The target was the NFACT RNA-binding domain-containing protein from Triparma.

Target sequence: MVFTFTSSTGRNLLMGENQRENEVLLHHSLPTDVWFHVSSLPSAHIYVRSCADLSLGPDSNWGIDDDTVAECCKIVKGNSIKGCKMKAVKVVASRWSNLVSPQGSEDGVVAFADEGECRYWDGVEKDNGLCRRVEKSWEREDVGKWEGERRAYLEEERRRVKKERKEGERKKKQEEEEERKRKEEMSYDRVFEKIDLNDGGEGAEDLFGDDGGDWGEGEDGEEGEEGEGGGGRYADECDFF

Starting minibinder sequence: SKEEELIKEGERVADKIGKKGYDAFELYLVVRALFEKGKSEEKIKEFAKRLLKNALGFSDEDEDDFEIIFSYFKLLIKQ

Predicted structure:
Amino acid sequence: MVFTFTSSTGRNLLMGENQRENEVLLHHSLPTDVWFHVSSLPSAHIYVRSCADLSLGPDSNWGIDDDTVAECCKIVKGNSIKGCKMKAVKVVASRWSNLVSPQGSEDGVVAFADEGECRYWDGVEKDNGLCRRVEKSWEREDVGKWEGERRAYLEEERRRVKKERKEGERKKKQEEEEERKRKEEMSYDRVFEKIDLNDGGEGAEDLFGDDGGDWGEGEDGEEGEEGEGGGGRYADECDFF
Amino acid sequence: SKEEELIKEGERVADKIGKKGYDAFELYLVVRALFEKGKSEEKIKEFAKRLLKNALGFSDEDEDDFEIIFSYFKLLIKQ
């Protein structure tokens, strides 16, 4: 069982308040989920879901809106035994996949694979009103529902990637067809240039017979290309994608 | 061909990883994004190894499977 709530702008947030709940979250997190924690102190772990645009990094807060970021920072501060008593704390965020020891140590220290993939906020102060609203709005959810949302996300991403690959293959085949036609046009022009240059007149030979190799290969690529056509494509609809 | 063998082995390792409870497609998404950001292959490998350690408890004993799946992802990204 884990806690869930929705940020003021509609983002789904997952939270563990103790070591057992943090372990449950760890086992059901997406590598792309963004994790919030009080820096260098024990605290609740908050995961922000729907951060799947992997081109976004810490400089853009992984596409998380400023209101949700502020809420996550204040909630982890309010849910830290030592941190909640301090005037201000430092909060760190990073993708779950950047955590070397996601469970942390007893003193709440978490190591990162790449410090450049972290974002920090200094001077985070308490907000008791926010923390009380979050505590009143918390729902205890079964891990199965959270896992179901994870699987649905991955299925949608799989469909999107598969579509991108099919479009890329179609464009590549179109470019190959255009290149083949261009080579045919260049070959035809060279034959005419050879004919023009052979103005010695009599006994000029037919140039088409002398260089025959390239012409024999040009027609092979015209067979149909249904979605499963080209030999050597094995990452079709049912194996990996 | 060598590519066909790599595809078959990559799919086998991906299925093995899936049976352990981690969807190898998640790792593919991360690896692809890191390549698109211009990270070095060596850093991407280290990152991917840590992911599998964290998610599945991958150890040094799983190194051959890791090399297979990582090479497979590179092939898929090259297209």

All structures and effects described here were computed, and none was confirmed by experiment.

The first round made the binder swaps D23S, L29F and L76Y. On the target, Asp23 had touched Leu154 and formed a salt bridge with Arg158, Leu29 had rested on Glu157, and Leu76 had contacted Phe240, Phe241 and, through a backbone hydrogen bond, Arg165. Predicted binding was much weaker, with no reliable placement of the binder. The larger rings may have crowded the interface, although the lost salt bridge could also have contributed.

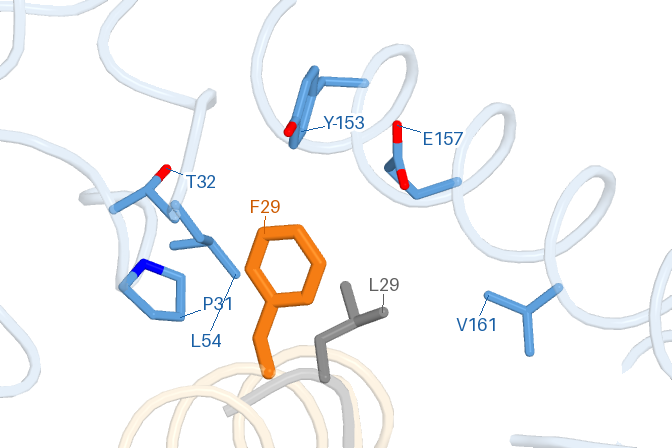
L29F near target Tyr153, Glu157 and Val161, with the old side chain gray, the new one orange and target residues blue. Each close-up shows one of several predicted models, with close polar atoms joined by dashes; the text goes by what most predictions agree on, which may be fewer bonds.

Round two applied E26N, A33Y and F47M to the starting design. In the binder's second helix, Glu26 had contacted target Pro31 and Leu154 and paired with Arg150, while Ala33 had touched Leu54. Phe47, in the third helix, had covered target Ser97, Asn98 and Ala113. The variant was a poorer predicted binder. Asn26 lost the salt bridge, Met47 lost Asn98, and Tyr33 found no additional partner, so contacts were apparently surrendered without compensation.

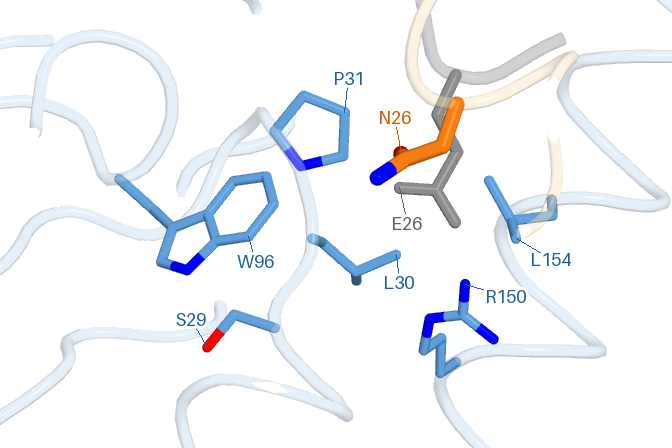
E26N with target Pro31, Arg150 and Leu154.

Round three combined F25Y and L76F. Binder Phe25 had lain among target Glu157, Arg158, Val161, Phe240 and Phe241, sharing the last two with Leu76 of the fourth helix. Predicted binding became far weaker, and no convincing complex emerged. This cluster may have lacked room for an added hydroxyl or a bulkier neighbor.

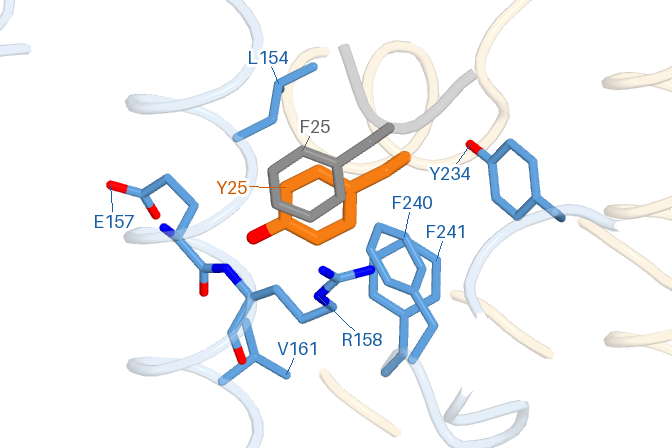
F25Y with target Val161, Phe240 and Phe241.

L29K and L51T followed in round four, replacing the leucines that met target Glu157 and target Trp96 and Ser97, respectively. The result was a much poorer predicted binder with an uncertain position. Lysine might in principle have paired with Glu157, but any such benefit seemed outweighed by other effects, perhaps lost leucine packing.

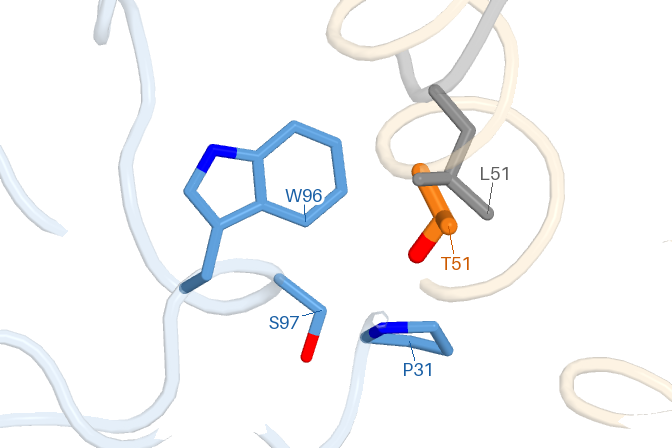
L51T with target Pro31, Trp96 and Ser97.

Round five joined F25Y, E26N and V30I in the second helix, where Phe25 had occupied the target's aromatic cluster, Glu26 had paired with target Arg150, and Val30 had touched target Pro31. Predicted binding was much weaker, and the binder could not be placed dependably. F25Y had now appeared in two such variants, suggesting that the hydroxyl was unwelcome, though it was never tested alone.

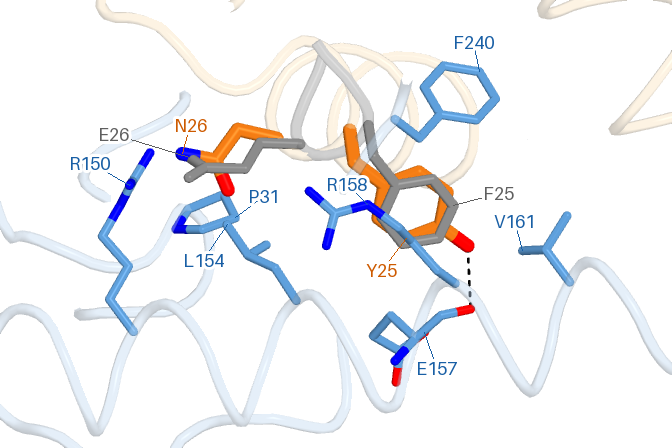
F25Y and E26N with target Arg150, Arg158 and Phe240.

Round six introduced K37R and F47I. Lys37 had touched target Ser55 and formed a salt bridge with Glu117, and Phe47 had lain over target Ser97, Asn98 and Ala113. Predicted binding was far stronger, and this variant became the parent sequence. Arg37 kept both partners and added target Gly57, while Ile47 moved to target Asp114. The binder shifted, bringing its Ala24, Tyr28 and Arg32 to target Phe240, Val161 and Glu157, respectively. Its Glu11 no longer sat near the like-charged target Asp239, although Leu76 lost its hydrogen bond and Tyr28 left Phe241. Arginine's longer reach and the smaller isoleucine may together have allowed a better seating.

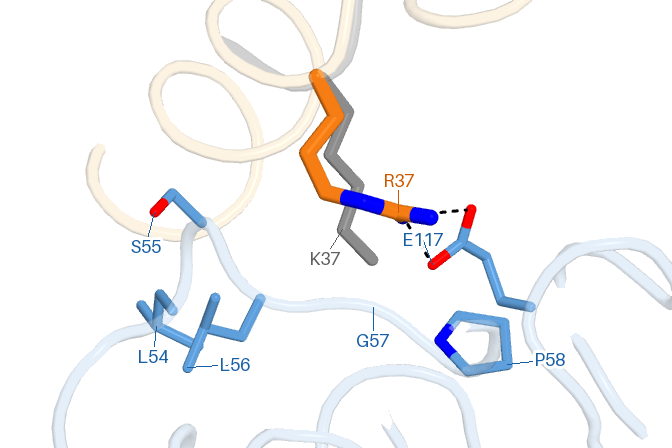
K37R with target Ser55, Gly57 and Glu117, the old binder laid onto the new pose.

Round seven tested A33I and K39E on the new parent sequence. Ala33 had faced target Leu54, and Lys39, in a binder loop, had formed salt bridges with target Asp114 and Glu117. This was a far poorer predicted binder, lacking a trustworthy pose. The charge reversal probably turned attraction into repulsion, and the branched isoleucine may have added crowding.

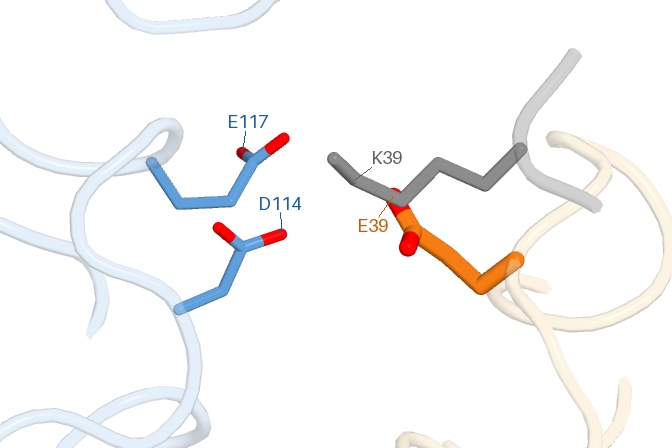
K39E with target Asp114 and Glu117.

In round eight the swaps were A24R, Y28L and A33L. On the target, Ala24 had touched Phe240, Tyr28 both Val161 and Phe240, and Ala33 Leu54. Predicted binding was weaker. Arg24 had no lasting partner, Leu28 only grazed Val161, and Leu33 moved to target Arg95, Ser97 and Asn98 as the binder shifted. Binder Ala14 also left Phe240, so poorer coverage of that ring was a plausible cause.

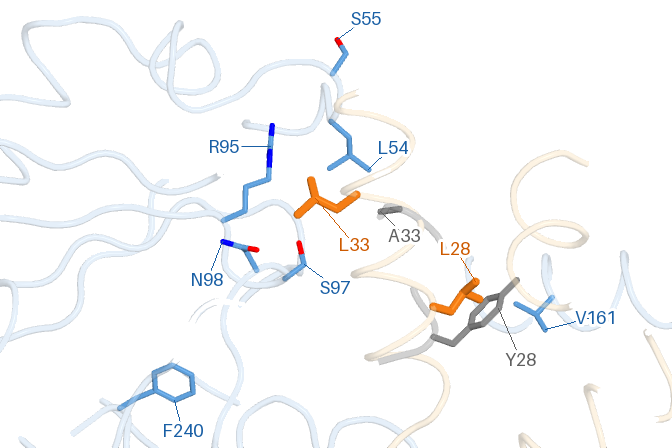
A33L and Y28L with target Leu54, Ser97, Val161 and Phe240.

Round nine brought together D23S, I47F and L51Q, whose original residues had paired with target Arg158, touched Asp114 and touched Ala113, respectively. Predicted binding was essentially unchanged, and the parent sequence was retained. Ser23 scarcely reached Arg158, but Phe47 regained its earlier contacts and Gln51 hydrogen-bonded to the backbone of target Ser97 and Leu99. These gains may have offset the losses, which included the salt bridge from binder Lys43 to Asp114. Isoleucine at position 47 was thus not essential in this setting.

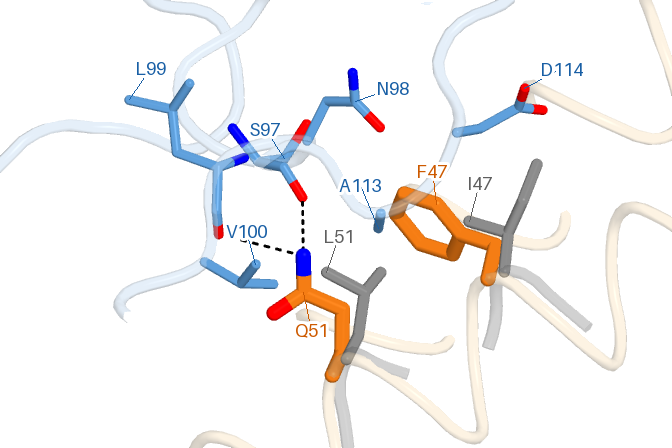
L51Q and I47F with target Ser97, Leu99, Ala113 and Asp114.

F25E and K53R made up round ten. Phe25 had contacted target Glu157, Arg158, Val161 and Phe240, whereas Lys53 had no consistent target partner. Predicted binding was much weaker, and no credible arrangement was found. F25E was the likelier cause, since it put a charge in place of a ring within a largely nonpolar cluster.

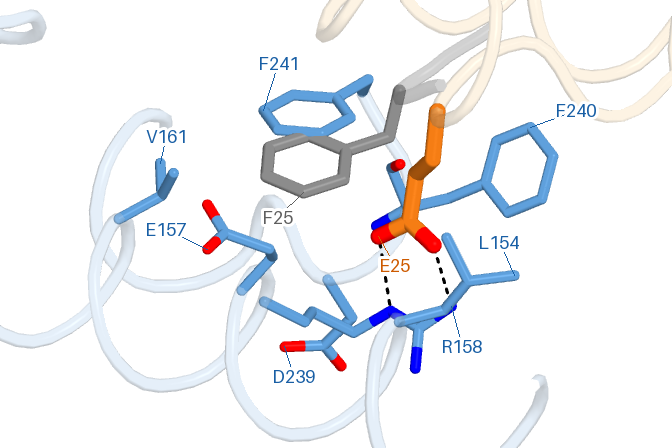
F25E with target Glu157, Arg158, Val161 and Phe240.

Round eleven comprised E26D, K39G and F73I. Glu26 had touched target Pro31 and Trp96 and paired with Arg150, Lys39 had bridged target Asp114 and Glu117, and Phe73 had rested on target Phe240. A much poorer predicted binder resulted, again without a dependable pose. Each swap shortened a contacting side chain, so several parts of the interface may have loosened at once.

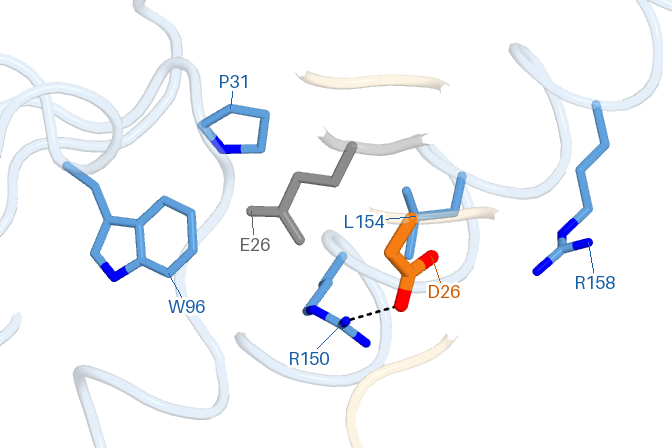
E26D with target Pro31, Trp96 and Arg150.

Round twelve paired D23S with E42K. Asp23 had formed the salt bridge to target Arg158, while Glu42 had made no regular target contact. Predicted binding was weaker. Neither new residue engaged the target, and the link from binder Lys43 to target Asp114 disappeared. Losing the Arg158 bridge may have mattered more without the compensating contacts of round nine, though an indirect effect of Lys42 remained possible.

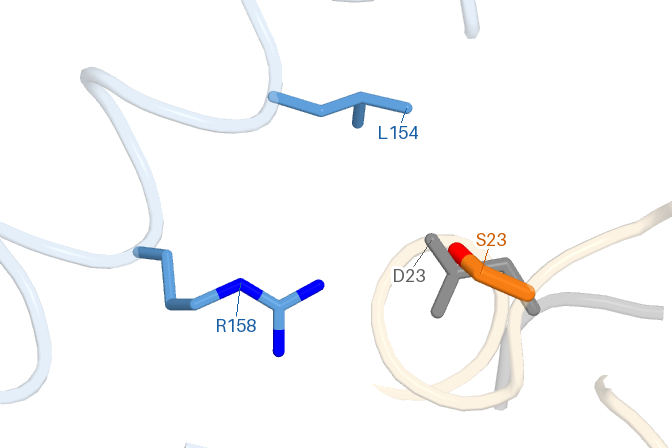
D23S with target Leu154 and Arg158.

E26H, A33S and R37Q were applied in round thirteen. On the target, Glu26 had met Pro31, Trp96 and Arg150, Ala33 had met Leu54, and Arg37 had met Ser55, Gly57 and Glu117. The design was a far poorer predicted binder. His26 touched target Leu30, Pro31 and Leu154 and hydrogen-bonded to Arg150, Ser33 stayed on Leu54, and Gln37 hydrogen-bonded to the Leu54 backbone. The binder shifted, and the neutral hydrogen bonds apparently did not make up for the lost salt bridges and packing.

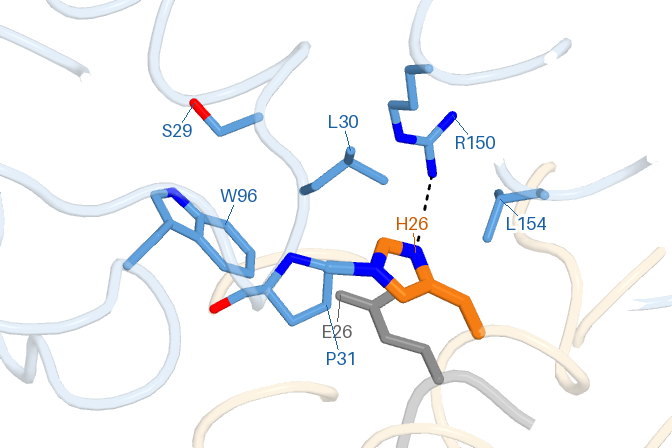
E26H with target Leu30, Pro31, Arg150 and Leu154.

Round fourteen combined E3W and R37Q, replacing residues that had formed salt bridges with target Lys172 and Glu117, respectively. Predicted binding was weaker. Trp3 settled on target Gly230, Gly231 and Tyr234, while Gln37 contacted Leu54 and Ser55. As the binder moved, its Arg32 and Lys39 lost their bridges to target Glu157 and Asp114. Both Gln37 variants had displaced the binder, suggesting that arginine helped hold it in position.

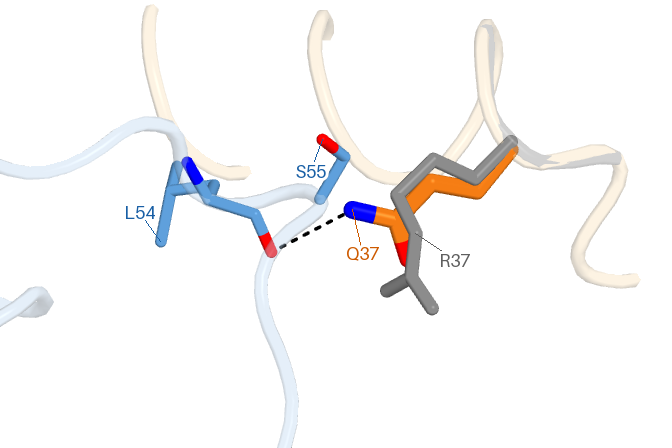
R37Q with target Leu54 and Ser55, the old binder laid onto the new pose.

Round fifteen introduced Y28I, A33K and L51A. Tyr28 had covered target Val161 and Phe240, Ala33 had touched target Leu54, and Leu51 had touched target Ala113. Predicted binding proved far weaker, leaving the binder's position unresolved. Reduced packing at positions 28 and 51, or a long charged chain against Leu54, could have been responsible.

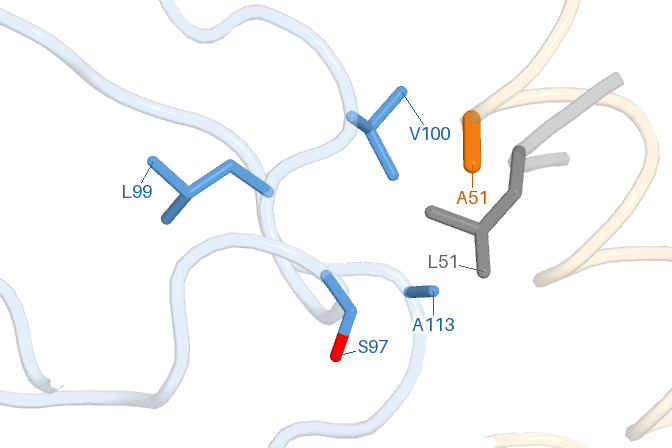
L51A with target Ser97, Leu99 and Ala113.

Round sixteen made the swaps E26V, V30I and R50K. Glu26 had contacted target Pro31, Trp96 and Arg150, Val30 had only brushed target Ser97, and Arg50 had hydrogen-bonded to the backbone of target Phe112 and Ala113. The variant was a better predicted binder and became the parent sequence. Val26 gave up the salt bridge but nestled against target Trp96 and Leu154, Ile30 reached Ser97 more fully, and Lys50 kept the Phe112 hydrogen bond. Nonpolar packing may have suited position 26 better than the polar asparagine, aspartate and histidine did, although no swap was isolated.

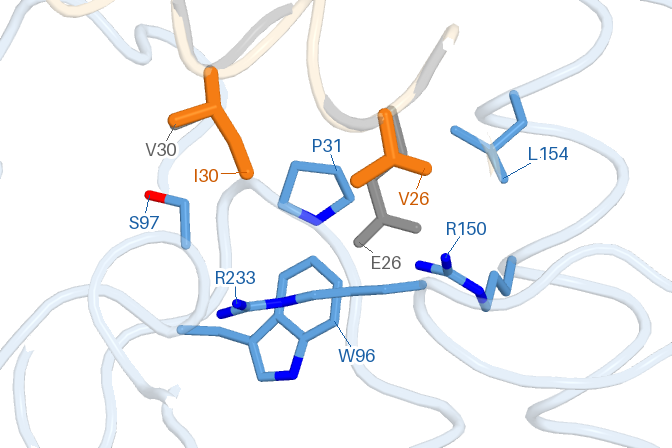
E26V and V30I with target Trp96, Ser97, Arg150 and Leu154.

This last variant was the best overall. It carried E26V, V30I, K37R, F47I and R50K, and was a far better predicted binder than the starting design, with a confidently modelled interface.

Final sequence: SKEEELIKEGERVADKIGKKGYDAFVLYLIVRALFERGKSEEKIKEIAKKLLKNALGFSDEDEDDFEIIFSYFKLLIKQ

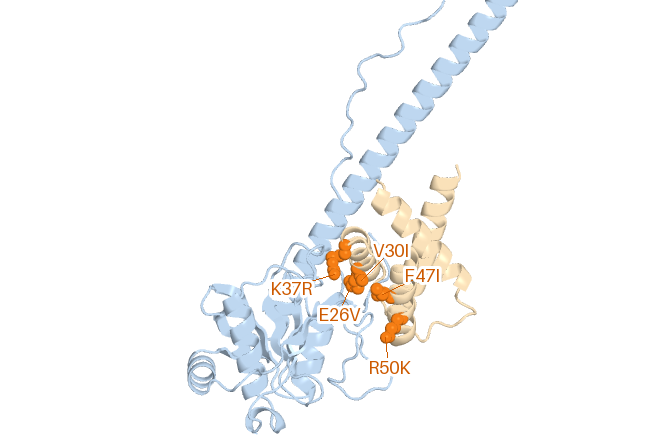
The final complex, with the target pale blue, the binder pale orange and side chains that differ from the start as orange spheres.

Taken together, the predictions favored a nonpolar cluster around target Val161, Phe240 and Phe241, built from binder Phe25, Tyr28, Phe73 and Leu76, with small alanines at 14 and 24. They also favored aliphatic side chains at binder positions 26 and 30 against target Trp96, Leu154 and Ser97, leucine at 29, and alanine at 33 against Leu54. Positive charges at binder 37, 39 and 43 matched target Asp114 and Glu117, with arginine preferred at 37, while binder Asp23 and Arg32 complemented target Arg158 and Glu157. Positions 47 and 51 appeared more adaptable. Because swaps always came in groups, the cautions remained inferences, but the predictions argued against polar additions at 25, losing the ring at 28, larger or polar residues at 33, and removing positive charge at 37 or 39.